Researcher: The target is the putative coenzyme PQQ synthesis protein D (PqqD) from Desulfamplus magnetovallimortis: MREKLGKKLCINNDLTWRDLNGELVVLNSKNGDYHMFNEVGRLIWLALVDNQNTSDIATSITESFEVDFDHALKDVQNFVHDIAQRGLLK

The starting nanobody, our first template, is: QVQLVETGGGLVQAGGSLRLSCATSGFTFSYNDLGWYRQAPGKERELVASISSDGSTNYADSVKGRFTISRDNAKNTISLEMNSLKPDDTAVYYCNITSRLFFSENNWGQGTQVTVSS

Folding the sequences together gives this model.
């Protein structure tokens, strides 16, 4: 999959994160907000940080959870929308 | 950040009506399930009504037929119409996301007090 065929997602530079019992705590150091991701959210977030595209992330979700690719892709897209609304993307 | 702000509570006589409203921000409203909870003094918070992203509703037995939940995707709000109110409905009412698709934090608002006098 080529980068020019899809939008490149960039994580906000002011964030730090830490694993907490299979979940993830993400802190925005500029405004002090924090966010807690469950297991699914953690998986998607870490894959985005590792520069994986949404299709590859959806494939990884199907390998870890009992869900087909189309549902996994919709979940990834919904997660991206949610984190954009939270100010976690550039 | 996720914010939920409840309004519309007050003091009402038994048999009366109130309409609660919940303004939301910081998440994509249209594909999340939401609900109304209540907590009376000394009791645990309980879910009284929920509405899914597709508009499907569910109600606790204690309020079924008296309460109606609705959502307005254009305004990012949910509402609770409460009719035939009873003293047992006295509580602080809160709204929140009921499905936890990706996030595990609790983002409870201040709530809105409903007091039903006998």
């Amino acid at each position: 999959m080529r980068e020019k065929l899809g939008k490149k997602l960039c994580i906000n530079n002011d964030l730090t994160w830490r694993d907490l019992n299979g979940e993830l705590v993400v802190l925005n150091s500029k405004n002090g907000d924090y966010h807690m991701f469950n297991e699914v959210g953690r998986l998607i977030w870490l894959a985005l940080v590792d520069n994986q595209n949404t299709s590859d992330i959806a494939t990884s979700i199907t390998e870890s959870f009992e869900v087909d690719f189309d549902h996994a892709l919709k979940d990834v897209q919904n997660f991206v929308h949610d984190i954009a609304q939270r100010g976690l993307l550039k | 950040q996720v914010q939920l702000v409840e309004t519309g509570g007050g003091l009402v006589q038994a048999g009366g009506s109130l309409r609660l409203s919940c303004a939301t921000s910081g998440f994509t409203f249209s594909y999340n399930d939401l609900g109304w909870y209540r907590q009376a003094p000394g009791k645990e918070r309980e879910l009284v009504a929920s509405i899914s992203s597709d508009g499907s509703t569910n109600y606790a037995d204690s309020v079924k037929g008296r309460f109606t939940i609705s959502r307005d995707n254009a305004k990012n709000t949910i509402s609770l119409e409460m009719n035939s109110l009873k003293p047992d409905d006295t509580a602080v009412y809160y709204c929140n996301i009921t499905s936890r698709l990706f996030f595990s934090e609790n983002n409870w608002g201040q709530g809105t007090q409903v007091t039903v006098s006998s």

Where does it sit?

Modeller: CDR3 runs along the target's Met36 to Asn38, with binder Phe102 and Phe103 against a largely hydrophobic patch between that stretch and the helices. CDR1 meets the helix carrying target Asn78 and Asp82. Numbering is sequential along each chain, not by an antibody scheme. All structures and outcomes here are computed predictions, untested by experiment.

Researcher: What happens with binder Phe102 to Leu and Phe103 to Tyr, both in CDR3?

Modeller: Predicted binding is far weaker, and no reliable pose emerges. In the template, Phe102 rests against target Val40, Ile44 and Phe79, and Phe103 against Phe37, Phe79 and Ile83. Leucine may underfill the patch, or the tyrosine hydroxyl may suit it poorly; this pair cannot separate the two.

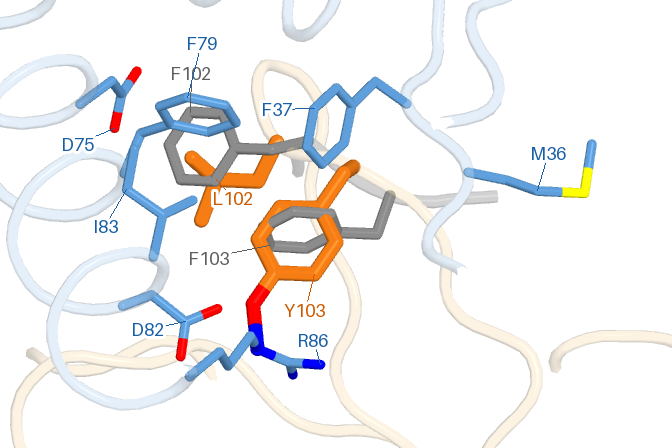
Phe102 to Leu and Phe103 to Tyr near target Phe37, Phe79 and Ile83, with old side chains gray, new ones orange and target residues blue. Dashes in these pictures mark polar contacts in a single prediction; the discussion ignores those that don't recur across predictions.

Researcher: And Phe27 to Tyr in CDR1, with Thr98 to Ile in CDR3?

Modeller: The modelled interface improves, so this mutant becomes the template. Phe27 grazed target Asp82 and Gln85, Tyr27 grazes Arg86, and position 98 has no lasting target contact either way. The contacts don't explain the gain.

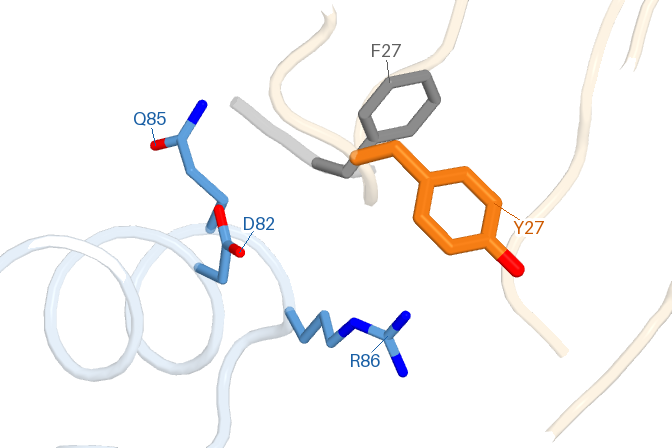
Phe27 to Tyr beside target Asp82, Gln85 and Arg86.

Researcher: What about Ser104 to Asn in CDR3?

Modeller: It is predicted to diminish binding. Like serine, asparagine hydrogen-bonds to target Glu23, pairs its backbone with Met36 and lies against Asn38. Binder Tyr27 and Phe102 even gain contact with target Asp82 and Gly41 respectively, so the cause is unclear.

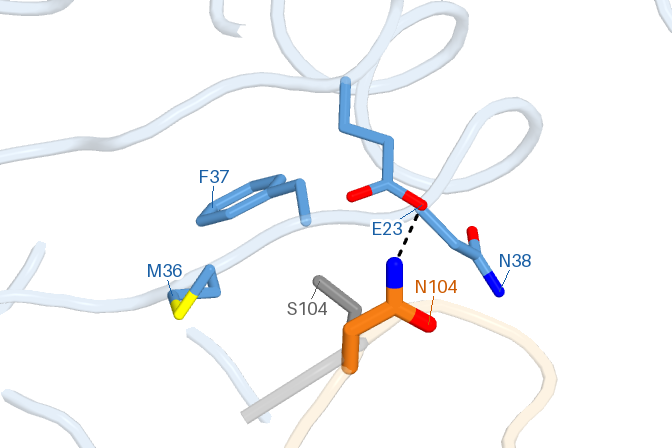
Ser104 to Asn near target Glu23, Met36 and Asn38.

Researcher: Suppose Tyr27 goes to Asp and CDR3's Glu105 to Tyr.

Modeller: The modelled interface deteriorates sharply, leaving no trustworthy placement. Glu105 formed a salt bridge with target Arg86 and a hydrogen bond to the Met36 backbone. Tyrosine lacks the charge for that bridge, although Asp27, replacing a marginal contact, could also contribute.

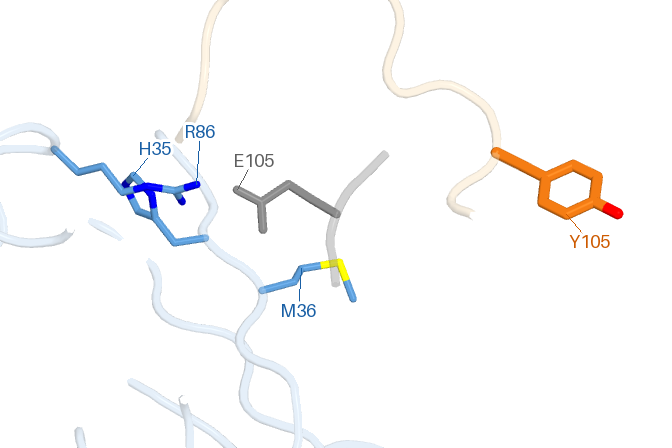
Glu105 to Tyr, overlaid on the template's pose, near target His35, Met36 and Arg86.

Researcher: How does Phe102 to Lys fare alone?

Modeller: It is predicted to be very harmful, and the pose becomes uncertain. A flexible, charged chain probably cannot replace a ring among target Val40, Ile44 and Phe79, even with acidic Asp75 nearby.

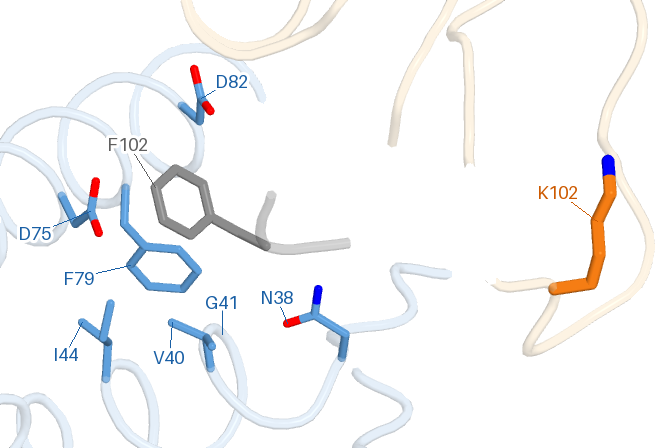
Phe102 to Lys, overlaid on the template's pose, near target Val40, Ile44, Asp75 and Phe79.

Researcher: And Gly26 to Asn in CDR1?

Modeller: Predicted binding is weaker. The glycine backbone hydrogen-bonded to target Arg86, whereas asparagine holds no consistent contact. Glycine may allow a loop shape that a side chain disfavors.

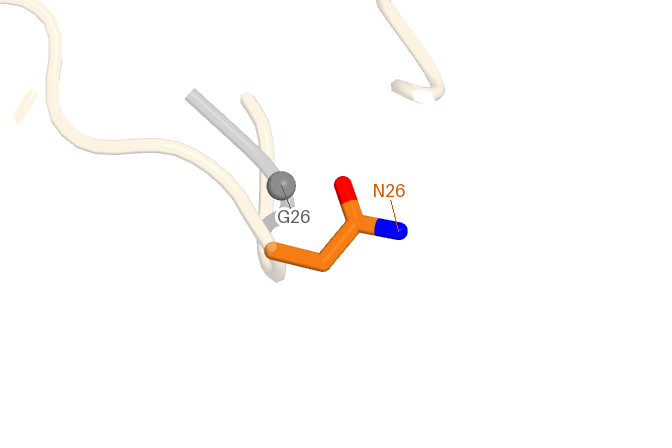
Gly26 to Asn, with the old binder overlaid on the new pose and no target residue close enough to draw.

Researcher: What of Ser104 to Thr with Glu105 to Lys?

Modeller: Together they are predicted to diminish binding greatly, with no dependable pose. Lysine puts a positive charge where glutamate paired with target Arg86, so repulsion is plausible. Branched threonine might also disturb the backbone pairing with Met36.

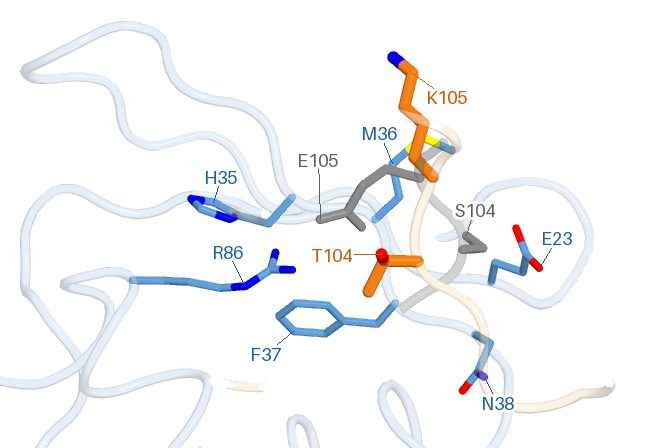
Ser104 to Thr and Glu105 to Lys, overlaid on the template's pose, near target Glu23, Met36 and Arg86.

Researcher: What does Tyr31 to Phe do in CDR1?

Modeller: Predicted binding is much weaker, and the nanobody has no convincing position. Tyr31 lay against target Asn78 and Asp82, hydrogen-bonding to the Asn78 backbone and to Asp82. Phenylalanine lacks only the hydroxyl, which suggests those bonds matter in this template.

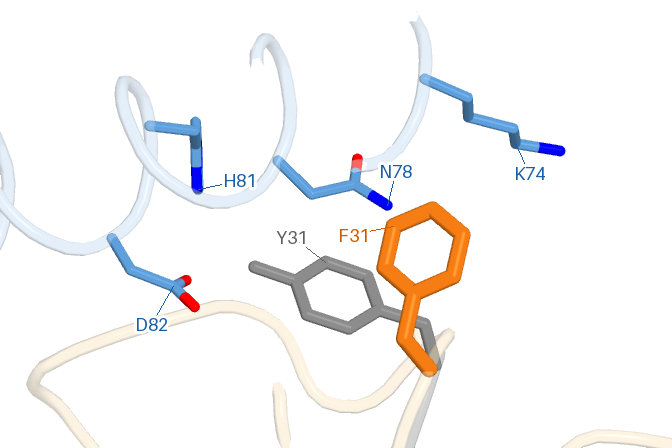
Tyr31 to Phe, overlaid on the template's pose, near target Asn78, His81 and Asp82.

Researcher: And its neighbor, Asn32 to Arg?

Modeller: This is predicted to boost binding, and it joins the template. Asn32 made no stable target contact. The longer arginine forms a salt bridge with target Asp33 and a hydrogen bond to the Tyr34 backbone, apparently outweighing the like charge of nearby Arg86.

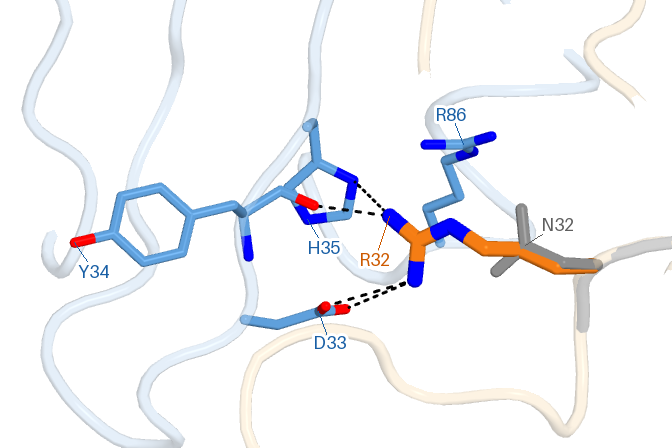
Asn32 to Arg, with the old binder overlaid on the new pose, near target Asp33, Tyr34 and Arg86.

Researcher: What about Ser99 to Gly with Ser104 to Asn, both in CDR3?

Modeller: The pair is predicted to be helpful, and both mutations carry forward. Position 99 stays clear of the target. Asn104 keeps the pairing with target Met36 but trades the Glu23 hydrogen bond for one to the Phe37 backbone. Binder Tyr31, Arg32 and Arg100 gain contact with target His81, Asn78 and Val40 respectively, while Phe103 leaves Asp82 and Glu105 leaves Met36. Asn104 was unfavorable earlier, so its effect may depend on Gly99 loosening the loop, or on Arg32.

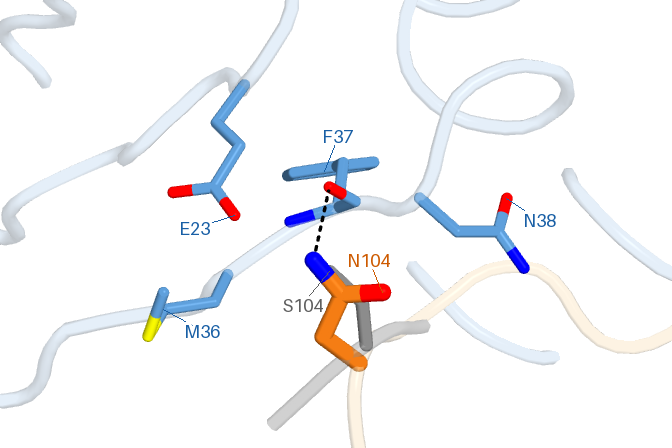
Ser104 to Asn near target Glu23, Met36, Phe37 and Asn38.

Researcher: On this template, what does Tyr31 to Arg do?

Modeller: The modelled interface deteriorates. Tyr31 lay against target His81 and hydrogen-bonded to Asp82. Arginine touches Gln77 and His81 but bonds to Asn78 instead, so losing the Asp82 bond may be the cost.

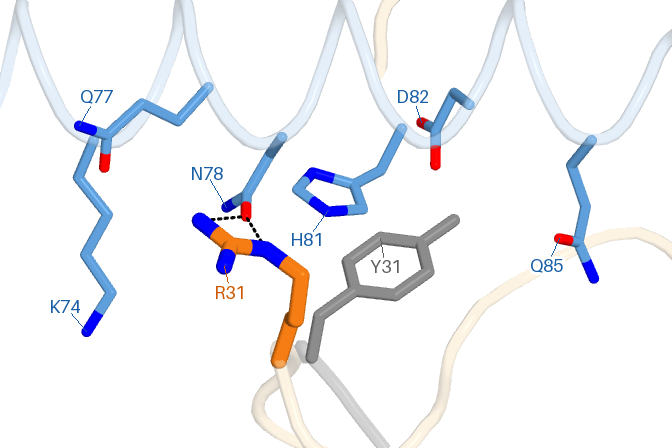
Tyr31 to Arg near target Gln77, Asn78, His81 and Asp82.

Researcher: And Tyr31 to Gly?

Modeller: It too is predicted to be harmful. Glycine only skims target Asn78 and His81. Binder Thr28 gains a backbone hydrogen bond to His81, but Asn104 loses its bond to Phe37. No replacement for Tyr31 keeps the hydroxyl that reaches Asp82, a likely common cause.

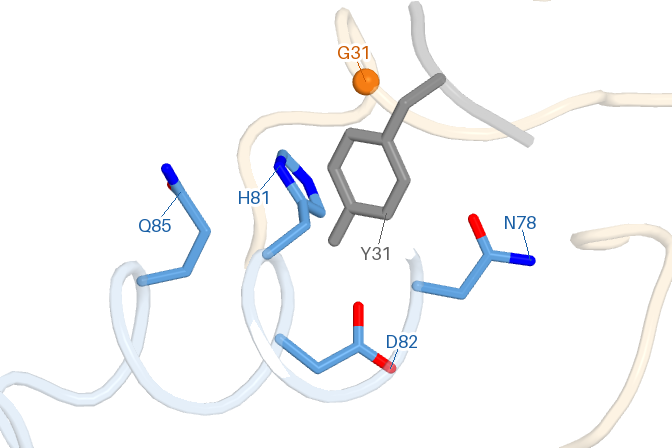
Tyr31 to Gly near target Asn78, His81 and Asp82.

Researcher: How about Phe103 to Trp?

Modeller: Predicted binding is far weaker. Phe103 nestled against target His35, Met36, Phe37 and Arg86. Tryptophan keeps Phe37 and Arg86 but leaves His35 and Met36 for Asp82 and Ile83. Despite a new hydrogen bond to Asp82, the larger ring seems to fit poorly.

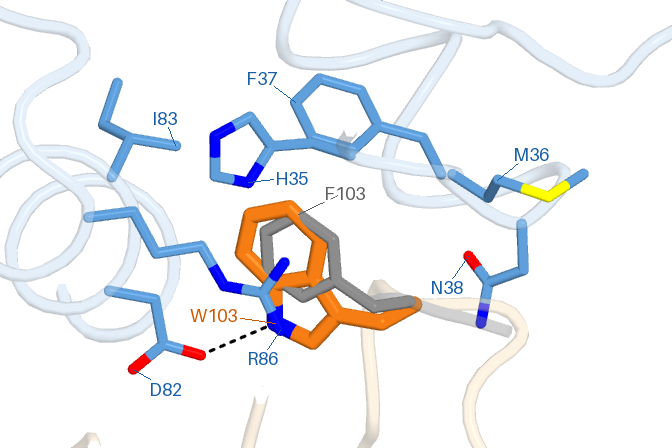
Phe103 to Trp near target His35, Phe37, Asp82 and Arg86.

Researcher: What happens with Asn104 to Phe and Glu105 to Asp?

Modeller: The modelled interface deteriorates badly. Phe104 keeps the pairing with target Met36 and spreads over Glu23 and Phe37, but loses the hydrogen bond to the Phe37 backbone. Asp105 still bridges to Arg86. That casts suspicion on the bulky ring, though the shorter acid is not cleared.

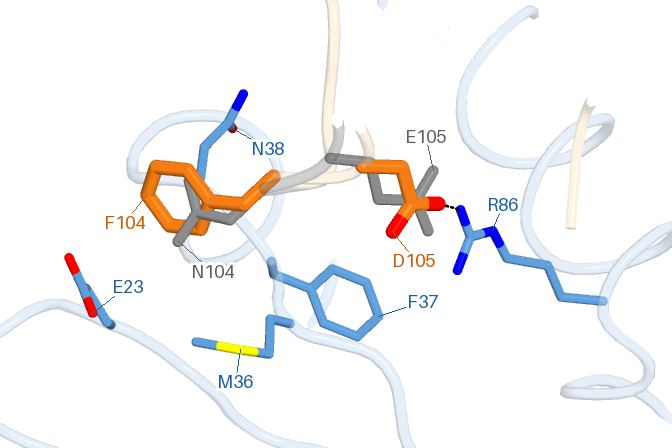
Asn104 to Phe and Glu105 to Asp near target Glu23, Phe37 and Arg86.

Researcher: And Thr28 to Gly in CDR1, with Ser53 to Leu in CDR2?

Modeller: They are predicted to diminish binding. The backbone hydrogen bond from position 28 to target Gln85 fades to a faint touch, and position 53 loses its slight contact with Lys74. Binder Asn104 also loses its bond to Phe37. A floppier CDR1 is one possible cause.

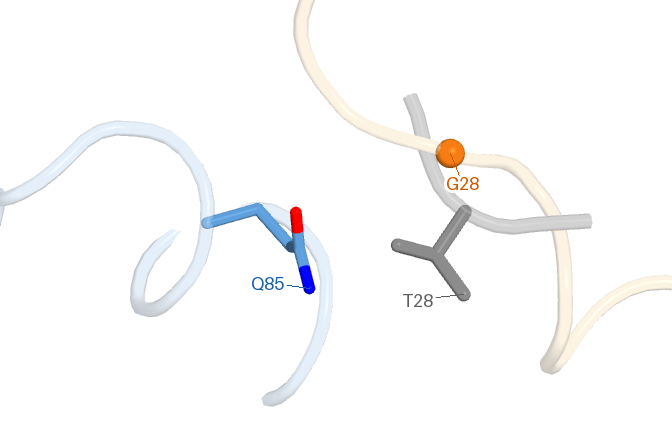
Thr28 to Gly beside target Gln85.

Researcher: What about Tyr27 to Trp?

Modeller: Predicted binding is about the same, so the template stays. Tyrosine only brushed target Gln85, while tryptophan lies against Asp82, Gln85 and Arg86. More contact with this polar surface brings no evident benefit.

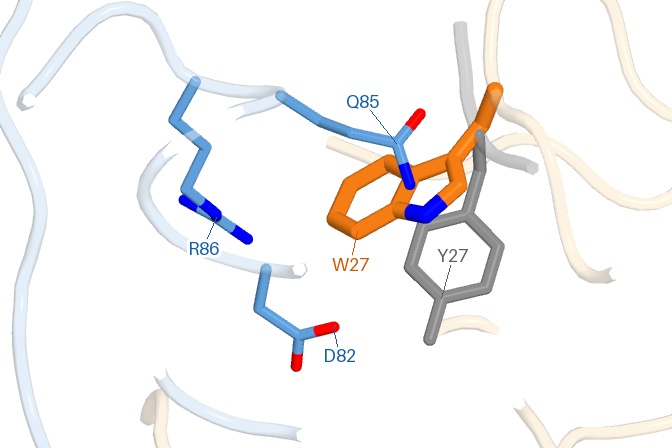
Tyr27 to Trp near target Asp82, Gln85 and Arg86.

Researcher: And Tyr27 to Asn?

Modeller: It is predicted to be harmless, though no gain. Asparagine brushes target Gln85 just as tyrosine did, suggesting this template needs no ring there.

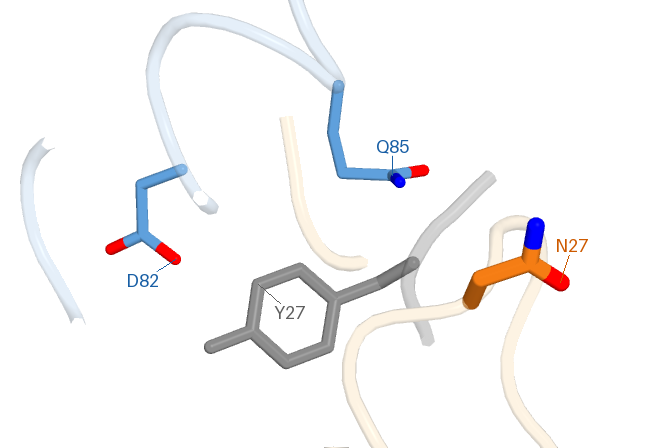
Tyr27 to Asn near target Asp82 and Gln85.

Researcher: What does Ser53 to Val do?

Modeller: The modelled interface is about as good as before, and Ser53 stays. Valine gives up the glancing contact with target Lys74, which appears dispensable.

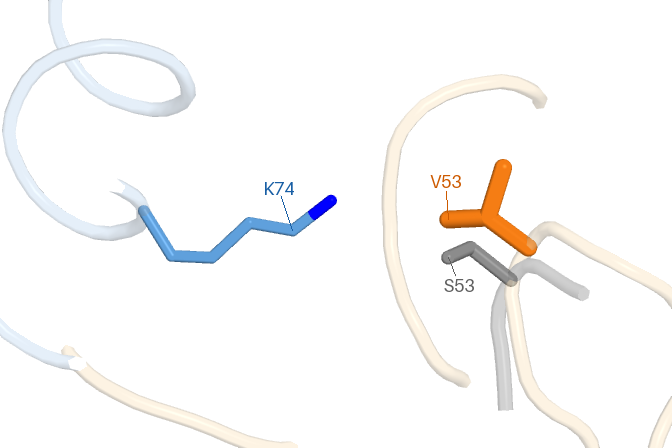
Ser53 to Val beside target Lys74.

Researcher: And Arg100 to Asn with Phe102 to Trp, both in CDR3?

Modeller: This mutant is predicted to diminish binding severely. Arg100 touched target Val40 and formed a salt bridge with Asp75; asparagine does neither. Trp102 keeps the backbone bond to Asn38 and gains a hydrogen bond to Asp82, but leaves Val40, Gly41 and Ile44. Binder Asn104 loses its Phe37 bond too. Either mutation could account for the decline.

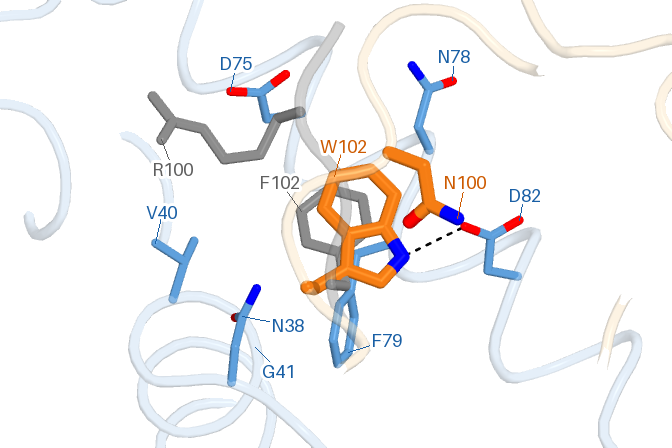
Arg100 to Asn and Phe102 to Trp near target Val40, Asp75, Phe79 and Asp82.

Researcher: Which design comes out best overall?

Modeller: The template carrying Phe27 to Tyr, Asn32 to Arg, Thr98 to Ile, Ser99 to Gly and Ser104 to Asn. Its predicted binding is far stronger than the starting design's, and its interface is modelled with confidence. Its sequence is: QVQLVETGGGLVQAGGSLRLSCATSGYTFSYRDLGWYRQAPGKERELVASISSDGSTNYADSVKGRFTISRDNAKNTISLEMNSLKPDDTAVYYCNIIGRLFFNENNWGQGTQVTVSS

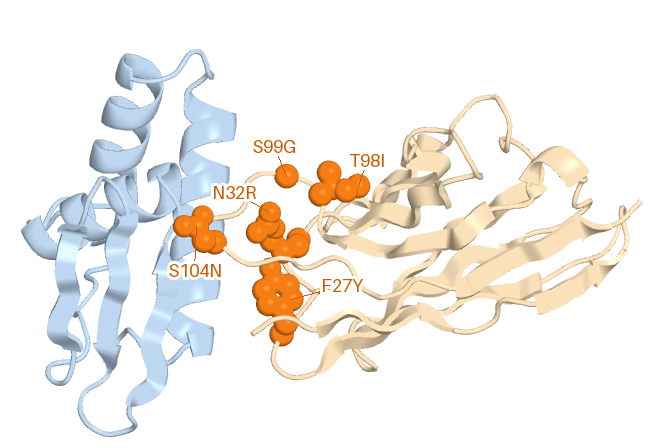
The whole final complex, with the target pale blue, the binder pale orange and side chains that differ from the start as orange spheres.

Researcher: So what does this target want from a binder?

Modeller: The predictions favor a CDR3 whose backbone hydrogen-bonds to target Met36 and Asn38, with phenylalanines at binder positions 102 and 103: one against target Val40, Ile44 and Phe79, the other against His35 to Phe37. Position 104 seems to suit a small polar residue, with asparagine favored only alongside Gly99 and Arg32.

Around that core they favor complementary charges: binder Arg100 at target Asp75, Glu105 at Arg86, and Arg32, which in the final model bridges to Asp82 rather than Asp33. The evidence for positions 100 and 105 comes only from paired mutations. In CDR1, they favor keeping Tyr31 for its hydroxyl, Gly26 and probably Thr28, while positions 27 and 53 tolerate some variety.

They argue against lysine at 102, tryptophan at 103 and, less directly, bulk at 104 or losing the negative charge at 105. Extra contacts alone are a poor guide to predicted binding.